Biochemist: The target is a surface antigen domain-containing protein from Tianweitania.

Target sequence: MSKADDVSVTTASIAGGQPADTQMISDQSTIRNAVSQADLSTLDQTGMAWTNDETGSRGAISSISEYADSGATCRKFVVSRESYNGVSLYDGDACLVNGRDWKMRAFKSM

Starting nanobody, numbered sequentially: QVQLQESGGGLVQAGGSLRLSCAASGYTSDIDVMGWYRQAPGKEREFVAAIIRNGATFYADSVKGRFTISRDNAKNTVYLQMNSLKPEDTAVYYCAARSREEGGLSYWGQGTQVTVSS

A model of the two together, with the target as the first chain:
């Protein structure tokens, strides 16, 4: 019996840009989960914090906006990532698949 | 195209303050992020602070509580107020901006030197 977090950011057609860093993959999953659970009606301009105890990374998510793309519900956002290798900002885009799971479609450093 | 011009750098004693300015010109209507990065000699460039169009701010842990980013939309200018400066804040500070209309490309200034002496 195996339970897998079989979410893969590589299925989003990220051309030539498969993540090579397992910490980055774990952090992206953490961020995606936080974005998916966000209540946009209560967010303000300070955003929301995220932490990943597995990697020690943390940051803040802001500018979440929801839109439709080819019938899918998507959220675009800005996130900071403070990791072992430093601090960076990212654009993110995540979409709801099959009414059930959010997938990270894009995650691009600024 | 967006051009960024930093000003306000200089030499200051530890515990002092400086205010950096970054004026944006050109096609500024689609800028949705502006911020500051810094690079000390022999080190990689690191994030300092950013402000986005909706007013949300982001800070590196090393500067939180000491630095404040703000924006004057009428002047297309962002400011970094740097208080309680430490020698480890010594770096070239770069303004950066992003425009959604240009496919997420980042724009960078030439940098301004900040030197904090003990």
């Amino acid at each position: 019996m195996s339970k897998a977090d079989d979410v893969s950011v590589t299925t989003a057609s990220i051309a030539g840009g498969q993540p090579a860093d397992t910490q980055m993959i774990s952090d992206q999953s953490t961020i995606r989960n936080a974005v998916s659970q966000a209540d946009l009606s209560t967010l303000d301009q300070t955003g929301m914090a995220w932490t990943n105890d597995e990697t020690g990374s943390r940051g803040a998510i802001s500018s979440i906006s929801e839109y439709a793309d080819s019938g899918a519900t998507c959220r675009k956002f800005v996130v900071s990532r403070e990791s072992y290798n430093g601090v960076s900002l990212y654009d993110g885009d995540a979409c709801l698949v099959n009414g059930r799971d959010w997938k990270m479609r894009a995650f691009k450093s600024m | 195209q967006v051009q960024l011009q930093e000003s306000g750098g200089g030499l200051v004693q530890a515990g002092g303050s400086l205010r950096l300015s970054c004026a944006a010109s050109g096609y500024t209507s689609d800028i949705d992020v502006m911020g500051w990065y810094r690079q000390a000699p022999g080190k990689e460039r690191e994030f300092v602070a950013a402000i986005i169009r909706n007013g949300a701010t982001f800070y590196a842990d090393s500067v939180k509580g000491r630095f404040t980013i703000s924006r004057d939309n009428a002047k297309n200018t962002v400011y970094l107020q740097m208080n309680s400066l430490k020698p480890e804040d010594t770096a070239v500070y770069y303004c950066a901006a992003r425009s959604r209309e240009e496919g997420g490309l980042s724009y960078w200034g030439q940098g301004t030197q900040v030197t904090v002496s003990s």

Structural biologist: Every structure and effect here is computed, and none rests on a binding measurement.

Biochemist: The first round edits the nanobody with V33I and A56F. Is that predicted to be at least as good as the start?

Structural biologist: Yes, it surpasses it and becomes the incumbent. In CDR1, Ile33 keeps valine's contact with target Met110 and adds Val78. In CDR2, Phe56 trades alanine's backbone hydrogen bond with target Gln45 for packing against Ala60. Larger hydrophobic groups plausibly cover the target's strands better, though the credit is shared.

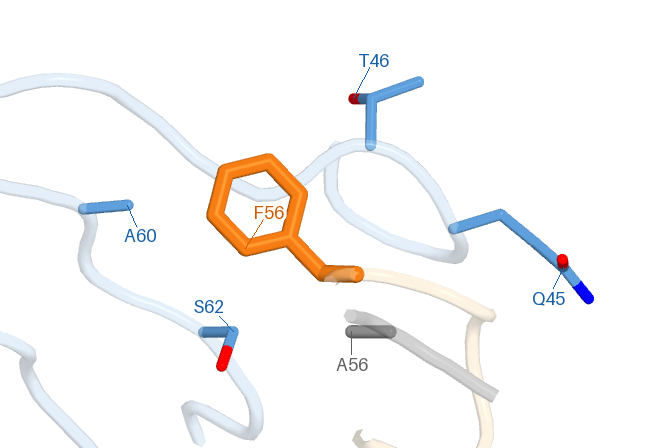
A56F near target Gln45, Thr46, Ala60 and Ser62, with the old side chain gray, the new orange and target residues blue. The close-ups each come from a single predicted structure, whose polar contacts are dashed; the text counts only contacts that most of the models share.

Biochemist: A97V with R100W, both in CDR3: keep or toss?

Structural biologist: Toss; predicted binding worsens. Ala97 has no lasting target contact, and Arg100 only grazes target Lys76. The variant cannot be placed reliably, leaving the cause unclear.

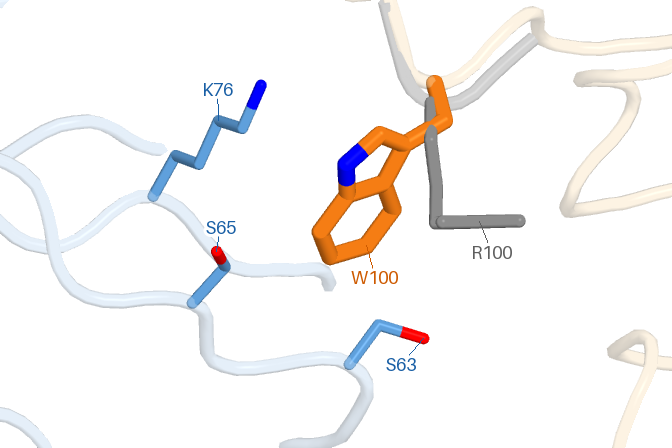
R100W beside target Ser63, Ser65 and Lys76.

Biochemist: True or false: N54L with R100S would cost some binding.

Structural biologist: True, binding is predicted to drop, and the pose is uncertain. Asn54 in CDR2 hydrogen-bonds to the backbone of target Gln45, which a leucine side chain cannot do. Losing Arg100 may also contribute.

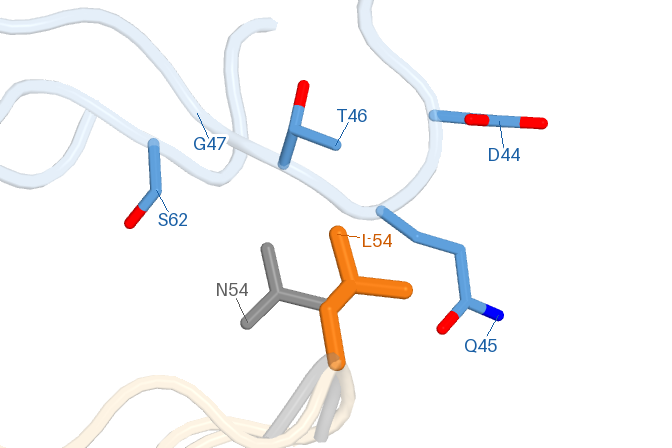
N54L overlaid on the earlier pose, near target Gln45, Thr46 and Ser62.

Biochemist: Where does A50P with F58Y stand relative to the incumbent?

Structural biologist: Far behind in the prediction, with no dependable pose. In CDR2, Ala50 brushes target Leu89, while Phe58 rests against Ala60, Ser80 and Leu89. Proline could distort the nanobody's strand, or tyrosine's hydroxyl could suit that largely nonpolar patch poorly.

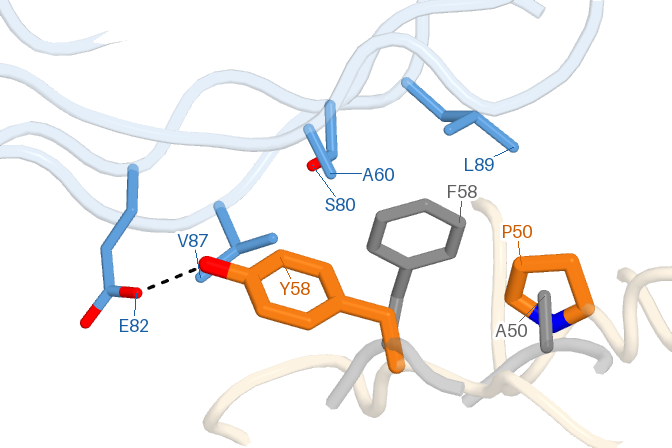
F58Y and A50P near target Ala60, Ser80 and Leu89.

Biochemist: Tell me if N54E with R98T compromises binding.

Structural biologist: Yes, severely, by prediction, and no convincing pose emerges. Threonine cannot reproduce the salt bridge from Arg98 in CDR3 to target Asp91, and glutamate cannot donate Asn54's hydrogen bond to the target backbone. Either loss could matter.

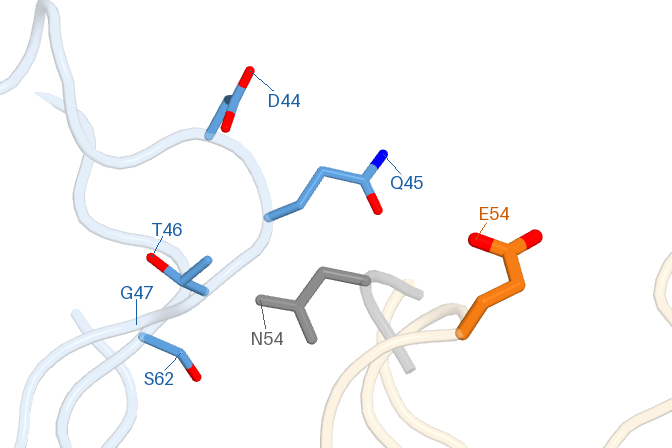
N54E overlaid on the earlier pose, near target Asp44, Gln45 and Ser62.

Biochemist: I need to match the incumbent at least. Does D32N with I52L clear that bar?

Structural biologist: Yes, it is predicted to surpass it, so both edits stay. Leu52 in CDR2 settles against target Ser62 and Val78, which isoleucine only skims, perhaps because its branching fits better. Asn32 in CDR1 sheds a charge but makes only light contact. The nanobody's Asn54 gains a hydrogen bond to target Ser62, Arg98 to the Ser109 backbone and Arg100 to the Ser63 backbone, while a few other contacts lapse.

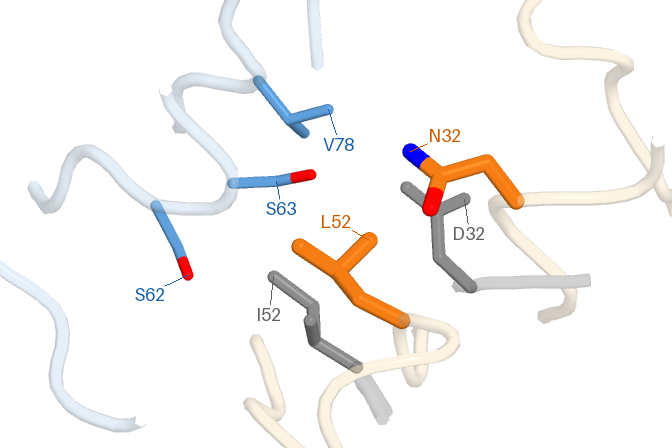
I52L and D32N beside target Ser62, Ser63 and Val78.

Biochemist: A97V with E101D: keep or toss?

Structural biologist: Keep both; modelled binding improves. Val97, like alanine, just brushes target Met110. Asp101 in CDR3 faintly touches target Lys76, where glutamate has no stable contact. The charges are complementary, but so little contact hardly explains the gain. A97V's success here does cast suspicion on R100W in the second round.

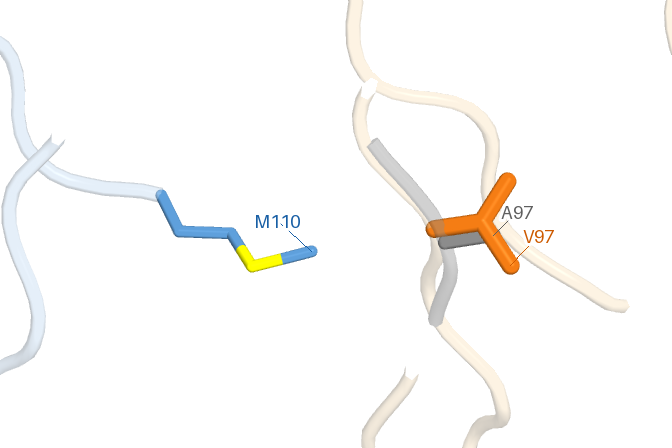
A97V near target Met110.

Biochemist: True or false: V97P with R98E would cost some binding.

Structural biologist: True, the predicted loss is large, and no reliable pose remains. Arg98 lies against target Asp91 and Met110 and hydrogen-bonds to the backbone of Lys108 and Ser109. Glutamate cannot donate those bonds and may repel Asp91, while proline could bend the base of CDR3.

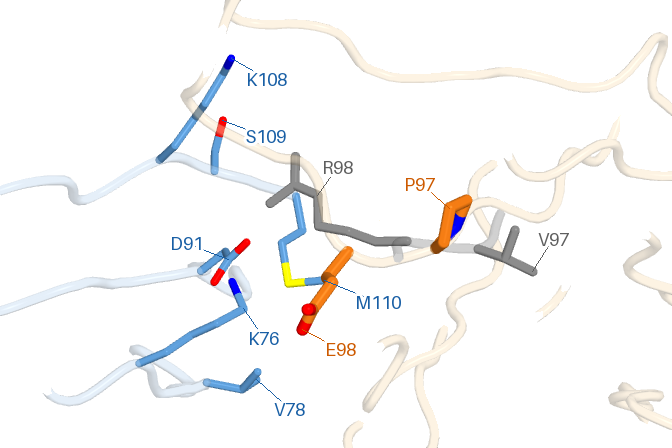
R98E and V97P near target Asp91, Lys108, Ser109 and Met110.

Biochemist: Where does F58L with S106R stand?

Structural biologist: Far behind, computationally, with an unresolved pose. Phe58 spans target Ala60, Val78, Ser80 and Leu89, a surface leucine probably covers less well. Ser106 in CDR3 only grazes target Met110, but arginine's bulk and charge there could also hurt.

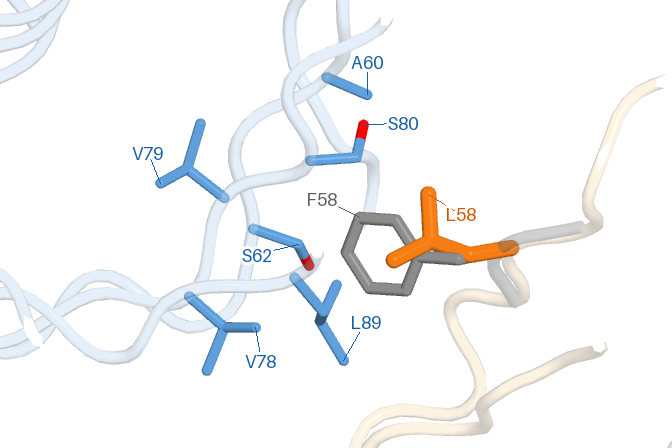
F58L overlaid on the earlier pose, near target Ala60, Val78, Ser80 and Leu89.

Biochemist: Tell me if R100I with G104V compromises binding.

Structural biologist: Yes, predicted binding falls sharply. Arg100 now hydrogen-bonds to target Ser63 and Ser65, and Gly104 in CDR3 lightly touches Asp91. Neither replacement holds a contact. Isoleucine lacks arginine's polar tip, and valine may restrict a loop that needs glycine's flexibility.

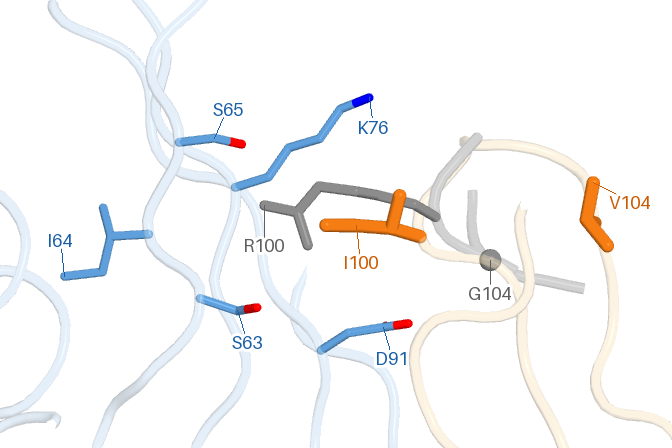
R100I and G104V near target Ser63, Ser65 and Asp91.

Biochemist: Is D30S alone at least as good as the incumbent?

Structural biologist: No, it is predicted to fall far short, with no trustworthy pose. Asp30 in CDR1 has no persistent target contact, so the interface doesn't explain this. It might support the loop's shape.

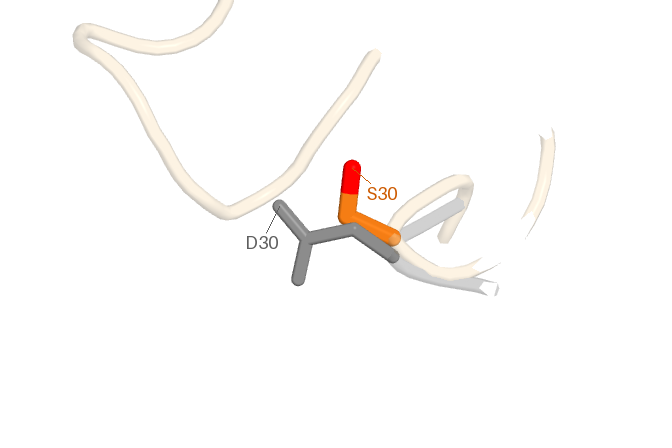
D30S, with no target residue close enough to draw.

Biochemist: R98Y with G104Y: keep or toss?

Structural biologist: Toss; computed binding is much worse and the placement uncertain. Tyrosine probably cannot replace Arg98's hydrogen bonds to the target backbone, and a ring replacing Gly104 could crowd target Asp91.

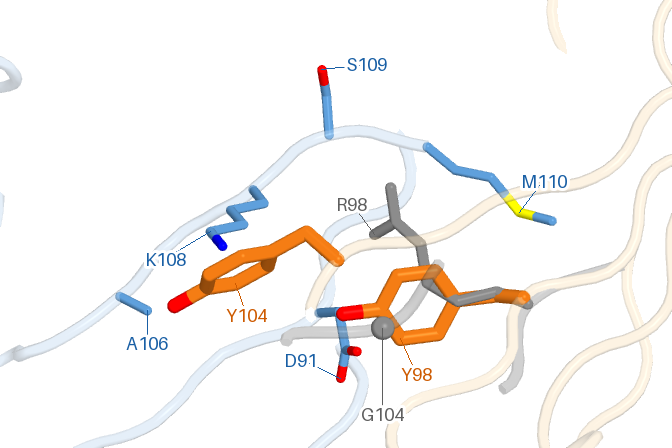
R98Y and G104Y overlaid on the earlier pose, near target Asp91, Lys108 and Met110.

Biochemist: True or false: R98F by itself would cost some binding.

Structural biologist: True, a great deal in the prediction. Phe98 still lies against target Met110 but loses Asp91 and the backbone bonds to Lys108 and Ser109. Nanobody Leu52 and Asn54 also lose their contacts with target Ser62, and Arg100 a bond to Ser63. This single edit suggests that Arg98's polar contacts steady the wider interface.

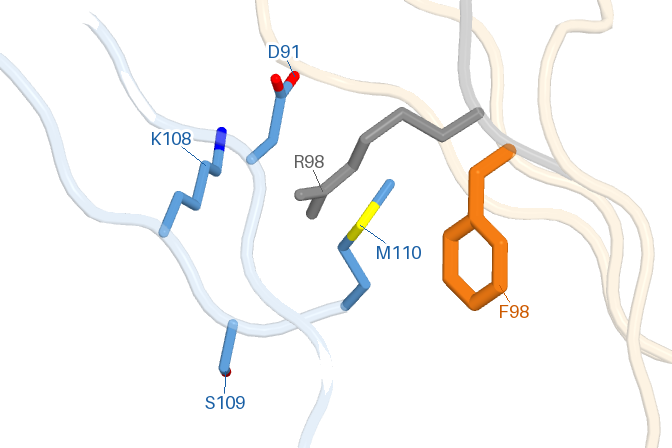
R98F beside target Asp91, Lys108, Ser109 and Met110.

Biochemist: Where does F58V with G104H stand?

Structural biologist: Far behind, as modelled, without a credible pose. Valine is probably too short to cover Phe58's patch around target Val78 and Leu89, and histidine adds bulk where Gly104 approaches Asp91. Their effects cannot be separated.

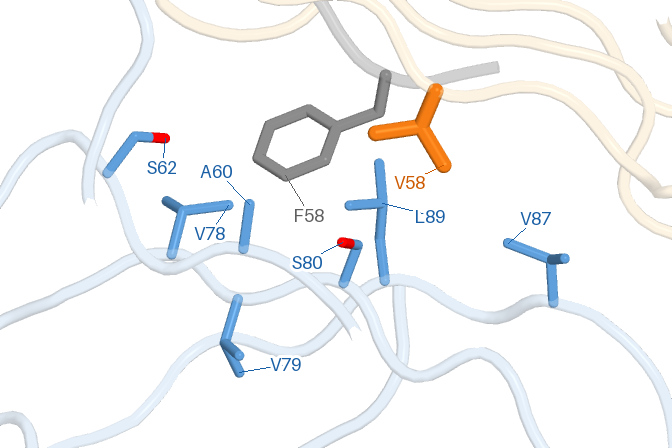
F58V near target Ala60, Val78, Ser80 and Leu89.

Biochemist: Tell me if S106M compromises binding.

Structural biologist: Yes, the predicted loss is large. Yet Met106 presses against target Met110, which serine only grazes, and framework Tyr37 gains a hydrogen bond to that residue's backbone. The contacts don't explain the loss, and adding more is evidently no guarantee.

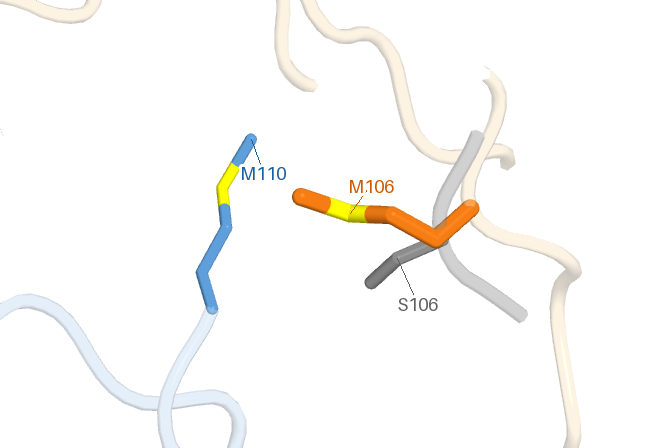
S106M beside target Met110.

Biochemist: Does N32D with F56A at least match the incumbent?

Structural biologist: No, restoring these starting residues falls far short in the prediction and leaves the pose in doubt. Asn32 by now hydrogen-bonds to target Ser63, and Phe56 covers Thr46, Gly47, Ala60 and Ser62. Alanine cannot span that surface, and aspartate may disturb the bond.

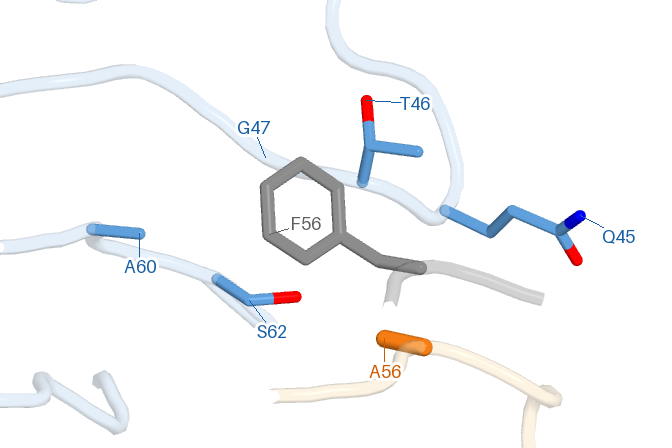
F56A near target Thr46, Gly47, Ala60 and Ser62.

Biochemist: S106E: keep or toss?

Structural biologist: Keep; predicted binding improves. Glu106 only skims target Ser109 and Met110. Nanobody Arg98 shifts its packing from target Asp91 to Lys108, bringing like charges close, which the new negative charge might offset. Tyr37 gains its bond to the target's Met110 backbone, but it does so with S106M too, so that alone cannot be the reason.

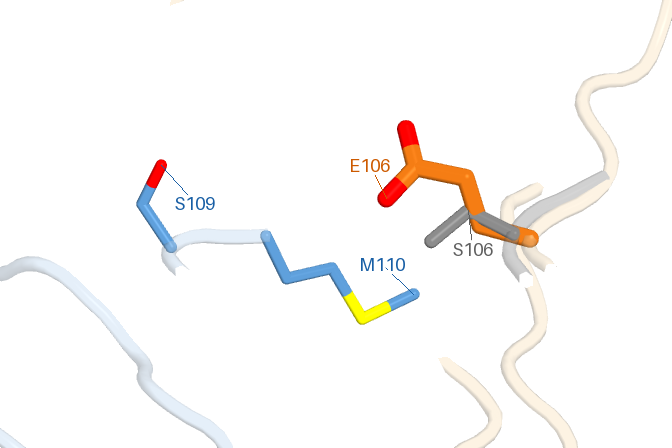
S106E beside target Ser109 and Met110.

Biochemist: True or false: F58L with D101N would cost some binding.

Structural biologist: True, the expected loss is large, with no settled pose. Asp101 now forms a salt bridge with target Lys76, which neutral asparagine cannot, and leucine again removes Phe58's broad ring. Either could be responsible.

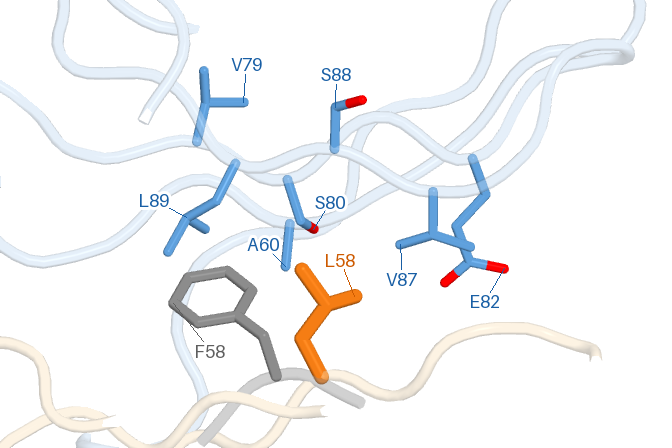
F58L near target Ala60, Ser80, Val87 and Leu89.

Biochemist: Which design is best overall?

Structural biologist: The one carrying D32N, V33I, I52L, A56F, A97V, E101D and S106E. It is predicted to bind far better than the start, with a confidently modelled interface.

Final sequence: QVQLQESGGGLVQAGGSLRLSCAASGYTSDINIMGWYRQAPGKEREFVAAILRNGFTFYADSVKGRFTISRDNAKNTVYLQMNSLKPEDTAVYYCAVRSRDEGGLEYWGQGTQVTVSS

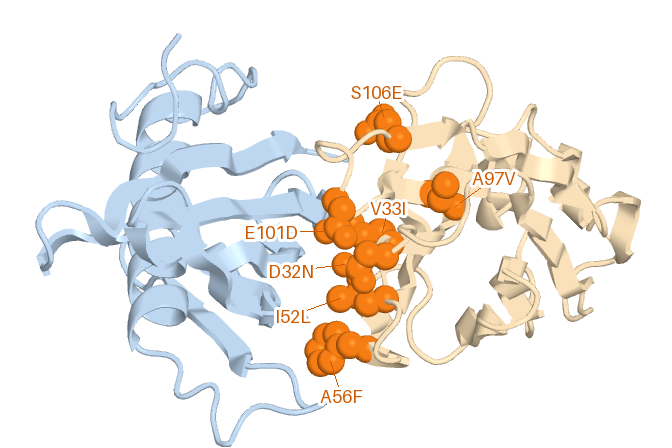
The final complex, with the target pale blue, the nanobody pale orange and side chains that differ from the start as orange spheres.

Biochemist: What does this target want from a binder?

Structural biologist: The predictions favor hydrophobic cover across its strands. Nanobody Ile33, Phe47, Leu52 and Phe58 together cover target Val78, Val87 and Leu89, with Phe56 reaching from Ala60 to the Thr46 loop.

Around that core they favor specific polar partners. Nanobody Arg98 pairs with target Asp91 and bonds to the Lys108 and Ser109 backbone, Arg100 bonds to Ser63 and Ser65, and Asp101 pairs with Lys76. The nanobody's Asn54 engages target Gln45 and Ser62, and Tyr37 holds Met110.

They argue against replacing the nanobody's Arg98 or Asp30, and favor glutamate over methionine at its position 106. Variants that replace Phe58, Arg100 or Asn54, enlarge Gly104 or introduce proline also fare worse, though that evidence comes only from paired edits.